# Editing an antibody against a Streptomyces MerR family regulator

The target is a MerR family transcriptional regulator from Streptomyces: MTHLLTVTEVAARSDLSTSAVRYYERLGLLTAHDRVRGSHRRFDEAVLGRLRFIRSAQHLGLSLAEITELMSVRDGAPVPRAEHVLRRHLGRLEAAMALLQELQQEMSTLLVLHMSASVSTVHVQRPSWRS

The starting binder is an antibody Fv: VH: EVHLVESGGGLVQPGRSLRLSCAASGFTLGFYAMHWVRQAPGKGLEWVSDIRGYKNIIGYADSVKGRFTVSRDNAKNSLYLQMNSLRGEDTAIYYCAKFHEGFPGAIDHEEAVWGQGTTVTVSS VL: DIQMTQSPILLSASVGDRVTITCRASQSVDDDLNWYQQRTNGSPRLLIYAASNLYSGVPSRFSGSGSGTDFTLTINSLQPDDEADYYCQQRYSPSRITFGAGTRLEIK

Here is the predicted structure of the unmutated complex.
């Protein structure tokens, strides 16, 4: 029992515009359901998972070419090239996660310092303790 | 700089074959949708075929379906159009093109690129 | 296929005029409509994408409007270099793209 989605439904459930969904389809990163012809595009629900993957890769700053490379591996690219591609992008992911963790730690420190300064100034008229 | 260069046009008799080539430079052709568009003398633009994405999703205009075959070779960064059973109505300038795929708010904007065209004349 | 009907087929105007070319789709194409210019012996040049967006490097006297089935290309303050053929293109059907038959713009 295949639930088919319109472009509008795909866009809404993926937090994308209809233009973005059509853009990925024009590039061949998504494909409309084979049995539907004519003016109304229909998509298998599996397309939602593909879009989540594509969006995650974009958030990491991957280019269209790099996203295409990953999608080809996801869809069963030849094994020797697939392993190399995956290892390269895993390494980039690990580097990106490390940078994000550094940023998270810095922002947490700034928040604590701001809250300590605010509490000492407003709530208690004692010297603020060093944070 | 990105550009596309078509080649392989010429004068052929009806029923014969030609193969057109399109060489891309400045971008990786295999990552984009690529198109063939033709223009008969004194006439408008007619879309002929496309090949899209890493799965090579292919489309043809009804006027050429079954006679023309689009393909690409990513190692040579080239697009091809094999034209069989040529007819007089296939006489045209043939362009290869990468269309602008962007929309307002797109994360990736891509240039629109057209070649200069290669002329095919099918005549007895 | 989605048919694109352009009018007029031939348009004659003077430098400085405002001209309008229309394109009607046989069914809705949302905003997936582009406009191209082609000068004599030249390759097509993109002017407008997604119905109303000016492509990079195109003069601001060109504008596009419309959505769904009815679209318009407008050229304000016509210049001699605007003498060309103009085509609309729908891309709503990604493997079944169609063009309008074209409009020839002649400068008096």
């Amino acid at each position: 029992m295949t639930h088919l989605l319109t472009v509008t439904e795909v866009a809404a459930r993926s937090d994308l515009s209809t233009s973005a969904v059509r853009y990925y389809e024009r590039l061949g990163l998504l494909t409309a359901h084979d049995r539907v012809r004519g003016s109304h595009r229909r998509f298998d629900e599996a397309v939602l998972g593909r879009l989540r993957f594509i969006r995650s890769a974009q958030h990491l700053g991957l280019s269209l070419a790099e996203i295409t490379e990953l999608m080809s591996v996801r869809d069963g690219a030849p094994v020797p090239r697939a392993e190399h591609v995956l290892r390269r992008h895993l390494g980039r992911l690990e580097a990106a996660m490390a940078l994000l963790q550094e940023l998270q730690q810095e922002m947490s420190t700034l928040l604590v310092l701001h809250m300590s300064a605010s509490v000492s100034t407003v709530h208690v008229q004692r010297p603020s303790w060093r944070s | 700089e990105v550009h596309l260069v078509e080649s392989g046009g010429g004068l052929v008799q009806p029923g014969r074959s030609l193969r057109l080539s399109c060489a891309a430079s400045g971008f990786t052709l295999g990552f984009y949708a690529m198109h063939w568009v033709r223009q008969a003398p004194g006439k408008g633009l007619e879309w002929v075929s496309d090949i899209r994405g890493y799965k090579n999703i292919i489309g043809y205009a009804d006027s050429v379906k079954g006679r023309f075959t689009v393909s690409r070779d990513n190692a040579k960064n080239s697009l091809y159009l094999q034209m069989n059973s040529l007819r007089g109505e296939d006489t045209a300038i043939y362009y290869c093109a990468k269309f602008h795929e962007g929309f307002p708010g797109a994360i990736d904007h891509e240039e629109a690129v057209w070649g200069q065209g290669t002329t095919v004349t099918v005549s007895s | 296929d989605i048919q694109m009907t352009q009018s007029p087929i031939l348009l004659s105007a003077s430098v400085g005029d405002r001209v309008t070319i229309t394109c009607r789709a046989s069914q809705s194409v949302d905003d997936d409509l582009n406009w191209y210019q082609q000068r004599t012996n030249g390759s097509p040049r993109l002017l407008i994408y997604a119905a109303s967006n000016l492509y990079s490097g195109v003069p601001s006297r060109f504008s596009g409007s419309g959505s769904g089935t009815d679209f318009t290309l407008t050229i304000n303050s016509l210049q001699p270099d605007d003498e060309a053929d103009y085509y609309c293109q729908q891309r709503y059907s990604p493997s079944r793209i169609t063009f309008g038959a074209g409009t020839r713009l002649e400068i008096k």

The largely helical target site combines arginines such as R22 and R26 with aromatic and nonpolar residues such as Y23, L64 and M71. Binder residues are marked heavy-chain or light-chain and numbered sequentially along each chain.

All structures and binding outcomes here come from computation, not experiment. Each round edits the parent sequence, meaning the best design so far, and only improvements are carried forward.

## Round 1

Heavy-chain G53 shares a backbone hydrogen bond with target L27, and light-chain Q27 hydrogen-bonds to target S39. What do G53A and Q27W do?

Predicted affinity falls, and no reliable pose emerges. The added methyl may crowd a close backbone approach, or tryptophan may suit the polar contact poorly.

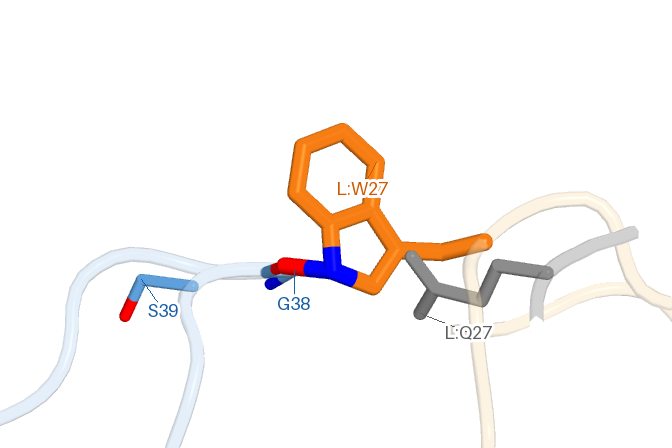
Light-chain Q27W is shown near target G38 and S39, with the old side chain gray, the new one orange and target residues blue. Dashes in these pictures mark polar contacts in a single prediction; the description keeps to bonds found in a majority of the models.

## Round 2

Heavy-chain Y54 lies against target M71 and S72 and hydrogen-bonds to R50 and D75, while heavy-chain K55 salt-bridges target D75. How do Y54A and K55G fare?

They come out behind in the prediction, with placement uncertain. Losing the ring's broad contact is a plausible cause.

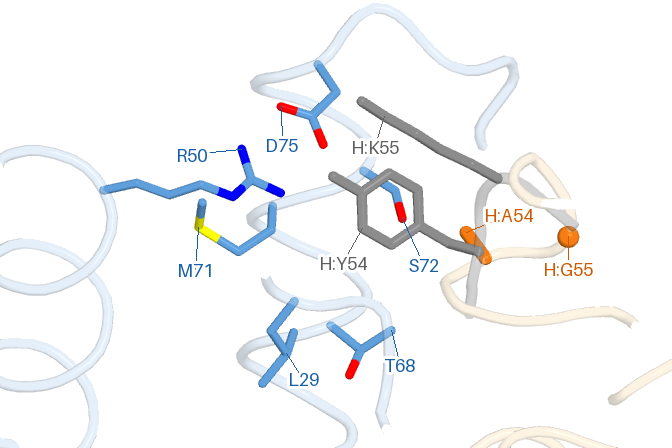
Heavy-chain Y54A and K55G appear with target R50, M71 and D75.

## Round 3

Heavy-chain E101 salt-bridges target R26, and heavy-chain F103 rests on target S19, A20 and Y23. What follows from E101K and F103Y?

Predicted affinity falls, leaving the new contacts unresolved. Lysine probably repels target R26, though neither edit is tested alone.

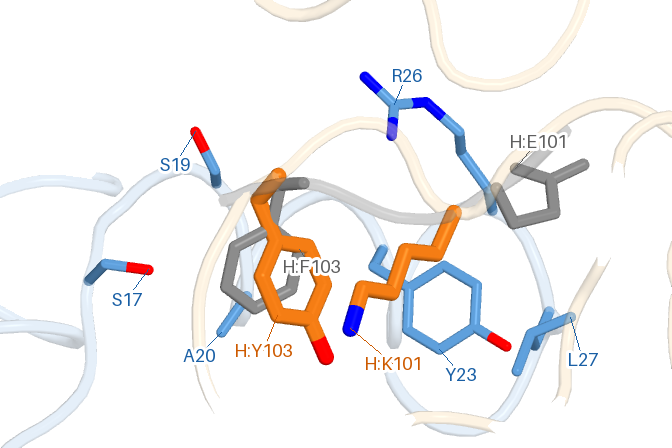
Heavy-chain E101K and F103Y appear with target A20, Y23 and R26.

## Round 4

Light-chain D30 and D32 both salt-bridge target R22, and the latter also reaches target R26. What happens with D30K and D32N?

Predicted affinity falls sharply, without a dependable pose. Reversing one charge and neutralizing another likely undoes the attraction to these arginines.

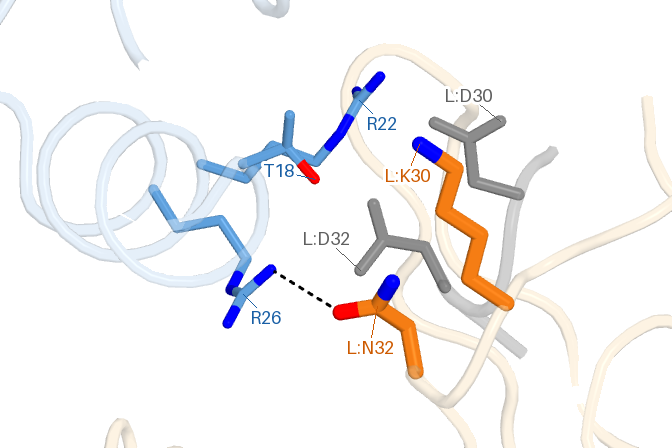
Light-chain D30K and D32N appear with target R22 and R26.

## Round 5

Heavy-chain F31 contacts target A65 and T68, while light-chain D30 pairs with target R22. How do F31L and D30E compare?

They come out ahead in the prediction and enter the parent sequence. Leucine keeps the same partners, while glutamate retains the salt bridge and adds a hydrogen bond to target T18. Its longer reach may help, as may leucine's smaller bulk.

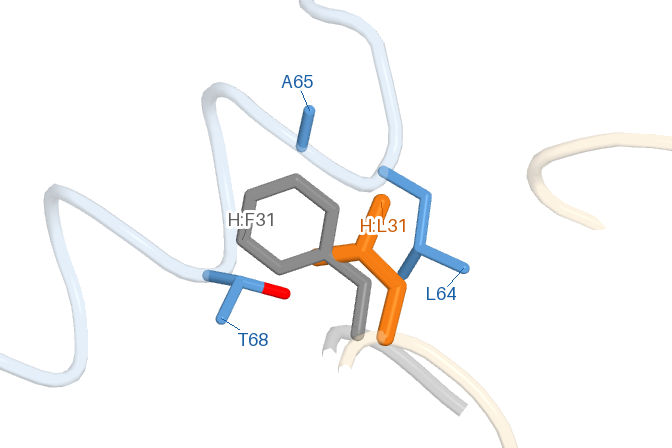
Heavy-chain F31L appears with target L64, A65 and T68.

## Round 6

Heavy-chain Y54 sits against target T68, M71, S72 and D75, and the backbone of heavy-chain G105 hydrogen-bonds to target Q58. What do Y54K and G105N bring?

Predicted affinity falls steeply, and the pose is uncertain. Lysine probably cannot reproduce the ring's packing, and asparagine may strain the loop.

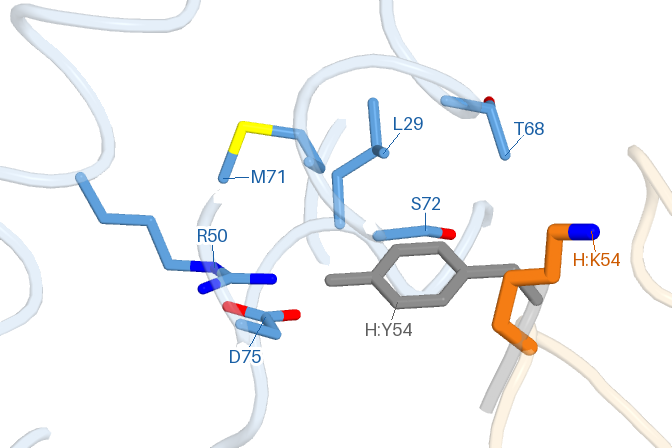
Heavy-chain Y54K appears with target R50, M71 and D75.

## Round 7

Heavy-chain G53 now grazes target L27 and G28, while heavy-chain F103 contacts target A20 and Y23. What about G53D with F103D?

This pair lands far behind in the prediction, with no trustworthy pose. Aspartate may crowd the glycine's position and replace useful aromatic packing with a poorly solvated charge.

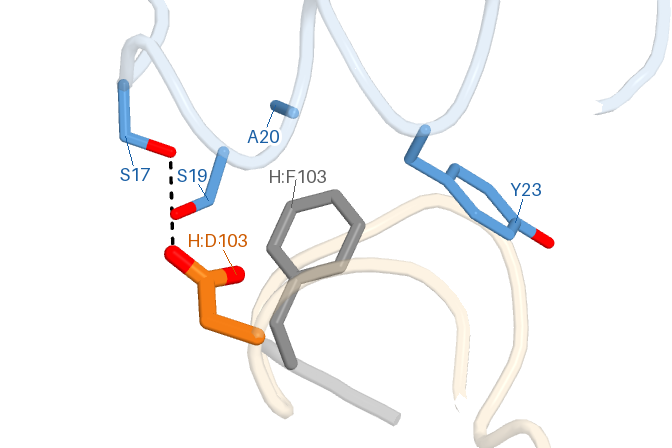
Heavy-chain F103D appears with target A20 and Y23.

## Round 8

Heavy-chain L31 touches target A65 and T68, and heavy-chain I57 touches target G28. How do L31G and I57L perform?

Predicted affinity falls a long way, and placement is unreliable. Glycine removes packing and loosens the backbone, which seems more disruptive than exchanging isoleucine for leucine.

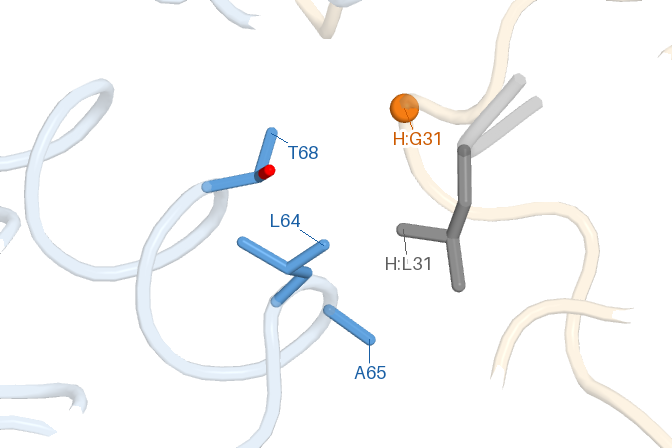
Heavy-chain L31G appears with target A65 and T68.

## Round 9

Heavy-chain L31 meets target A65 and T68, while light-chain P94 lies against target E25, R26 and R41. What results from L31W and P94F?

The design comes out far behind in the prediction, its contacts unresolved. Either large ring could be too bulky, and losing proline may reshape its loop.

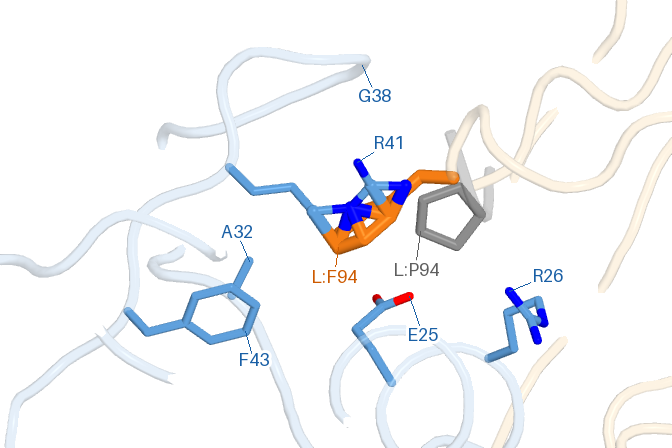
Light-chain P94F appears with target E25, R26 and R41.

## Round 10

Heavy-chain K55 pairs with target D75 but sits near the like-charged target R50, and heavy-chain F103 rests on target A20 and Y23. What do K55V and F103W do?

Predicted affinity falls sharply, with no settled pose. Tryptophan may overfill its space, while valine offers no polar contact to replace the salt bridge.

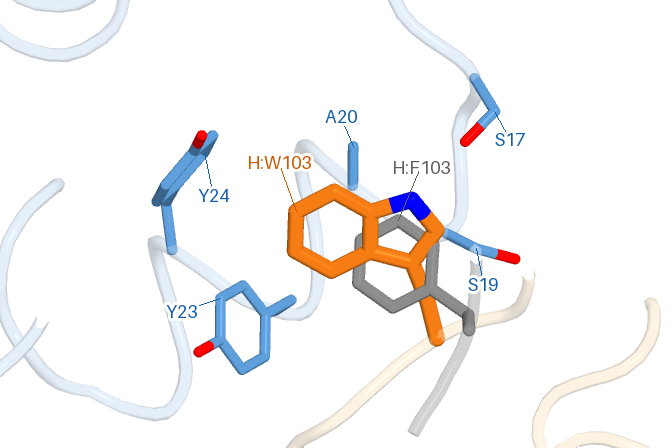
Heavy-chain F103W appears with target A20, Y23 and Y24.

## Round 11

With heavy-chain K55 still beside target R50 and D75, and heavy-chain F103 on target A20 and Y23, how do K55N and F103Y fare?

Predicted affinity rises, and both join the parent sequence. Asparagine hydrogen-bonds to target T31 and the G28 backbone, while tyrosine preserves the aromatic packing. The new bonds and relief from repulsion may outweigh the lost salt bridge, though tyrosine could also contribute.

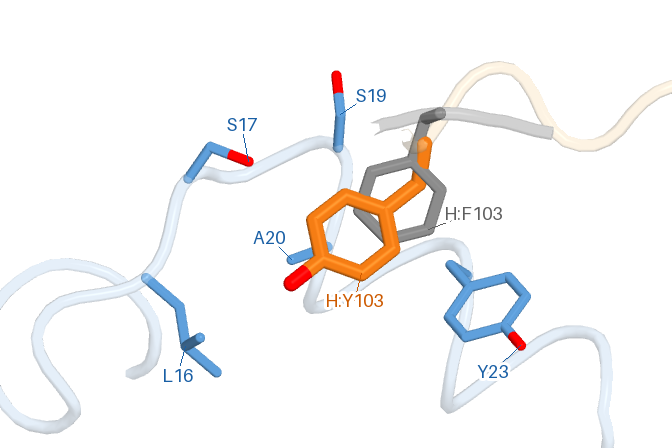
Heavy-chain F103Y appears with target A20 and Y23.

## Round 12

Heavy-chain L31 contacts target L64, A65 and T68, and heavy-chain Y54 spans target L27 to L29 and the helix bearing M71, S72 and D75. What follows from L31Y and Y54Q?

They finish far behind in the prediction. The new tyrosine loses target L64, and glutamine touches only target S72, with none of the old ring's hydrogen bonds. That shrunken contact probably explains much of the drop.

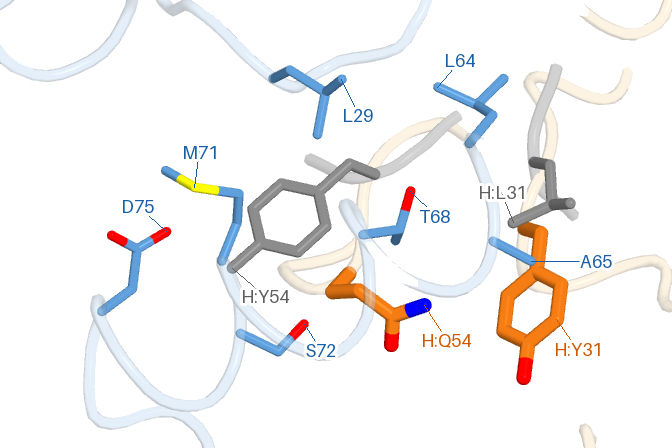
Heavy-chain L31Y and Y54Q appear with target L64, T68, S72 and D75.

## Round 13

Heavy-chain I57 brushes target T31, while heavy-chain E101 touches target Y23 and salt-bridges R26. What happens with I57S and E101W?

Predicted affinity falls heavily, and no clear pose emerges. A bulky neutral ring likely cannot replace the acid beside target R26.

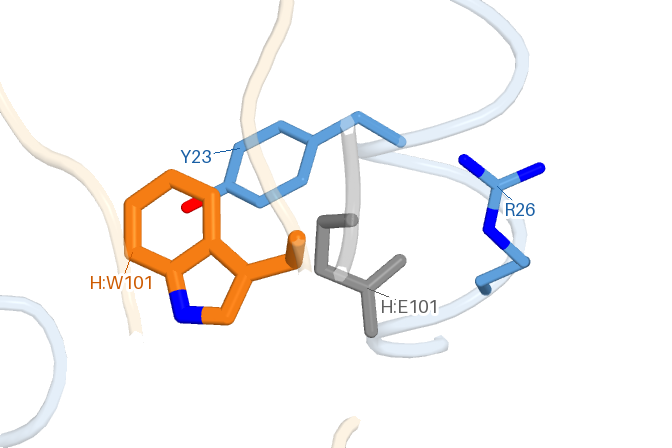
Heavy-chain E101W is overlaid on the parent's pose near target Y23 and R26.

## Round 14

Heavy-chain I57 skims target T31, and light-chain D32 bridges target R22 and R26. How do I57K and D32L compare?

They come out far behind in the prediction, with placement in doubt. Leucine cannot form those salt bridges, and lysine may be unwelcome on this arginine-rich surface.

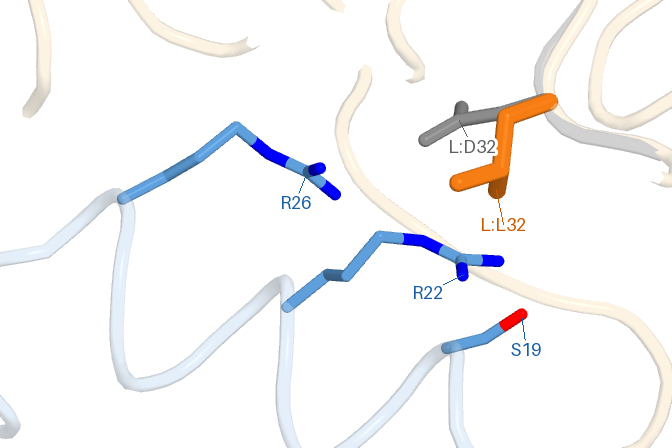
Light-chain D32L is overlaid on the parent's pose near target R22 and R26.

## Round 15

The backbones of heavy-chain G53 and light-chain Y92 hydrogen-bond to target L27 and R41, respectively. What do G53S and Y92Q bring?

Predicted affinity falls steeply, without a reliable pose. The contacts alone do not explain this, since backbone bonds could survive both edits. Perhaps only glycine fits so close to target L27.

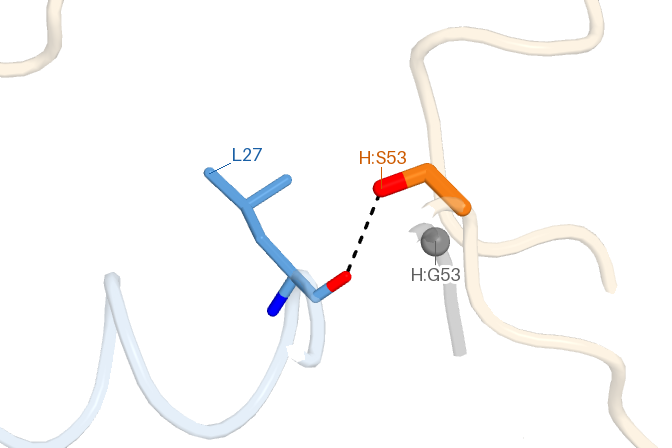
Heavy-chain G53S appears with target L27.

## Round 16

Heavy-chain I57 scarcely reaches target T31, and light-chain S93 has no consistent target partner. What results from I57D and S93D?

The pair comes out ahead in the prediction and enters the parent sequence. Heavy-chain D57 salt-bridges target R35 and R37, and heavy-chain D50 also gains a bridge to target R37. Light-chain D93 only grazes target G38, so the new charge pairs seem the likelier cause.

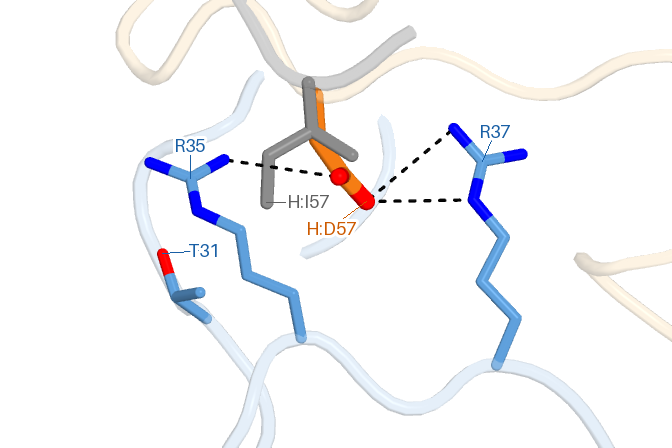
Heavy-chain I57D appears with target T31, R35 and R37.

## Round 17

Heavy-chain E101 pairs with target R26, and light-chain E30 engages target T18 and R22. How do E101L and E30Y perform?

Predicted affinity falls sharply, leaving the pose uncertain. Removing both acids probably costs the salt bridges that help position the antibody.

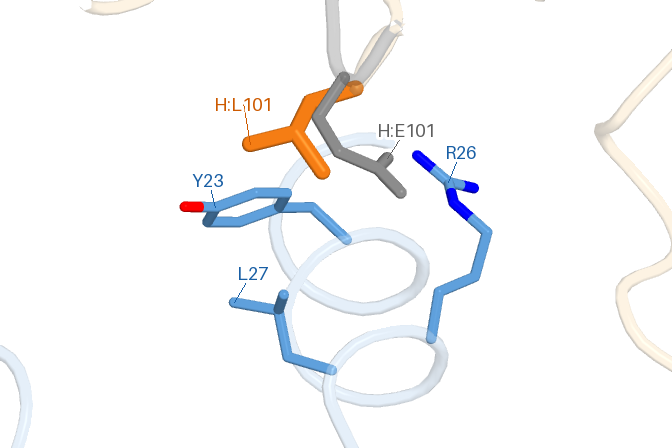
Heavy-chain E101L is overlaid on the parent's pose near target Y23, R26 and L27.

## What the predictions favor

The best design comes from round 16: VH: EVHLVESGGGLVQPGRSLRLSCAASGFTLGLYAMHWVRQAPGKGLEWVSDIRGYNNDIGYADSVKGRFTVSRDNAKNSLYLQMNSLRGEDTAIYYCAKFHEGYPGAIDHEEAVWGQGTTVTVSS VL: DIQMTQSPILLSASVGDRVTITCRASQSVEDDLNWYQQRTNGSPRLLIYAASNLYSGVPSRFSGSGSGTDFTLTINSLQPDDEADYYCQQRYDPSRITFGAGTRLEIK

It carries heavy-chain F31L, K55N, I57D and F103Y with light-chain D30E and S93D. It comes out far ahead of the start in the prediction, with a confidently modelled interface.

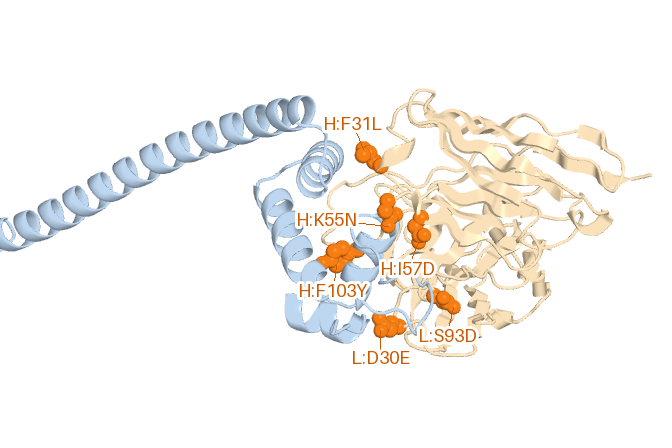
The final complex shows the target in pale blue, the binder in pale orange and side chains changed from the start as orange spheres.

Because edits come in pairs, preferences at single positions are inferences. The predictions favor acids facing the target's arginines: light-chain E30 and D32 at target R22, light-chain D32 and heavy-chain E101 at target R26, and heavy-chain D57 at target R35 and R37.

They also favor well-sized packing groups: heavy-chain Y54 against target M71, S72 and D75, heavy-chain Y103 on target A20 and Y23, and heavy-chain L31 beside target L64, A65 and T68. Heavy-chain I107, never edited, adds broad contact around target Y23 and L64. Near target L27 and G28, the preference is for tiny heavy-chain G53 and neutral, polar heavy-chain N55.

The predictions argue against neutralizing or reversing those acids, removing the ring at heavy-chain 54 or 103, giving heavy-chain 53 a side chain, or placing tryptophan at heavy-chain 31 or 103.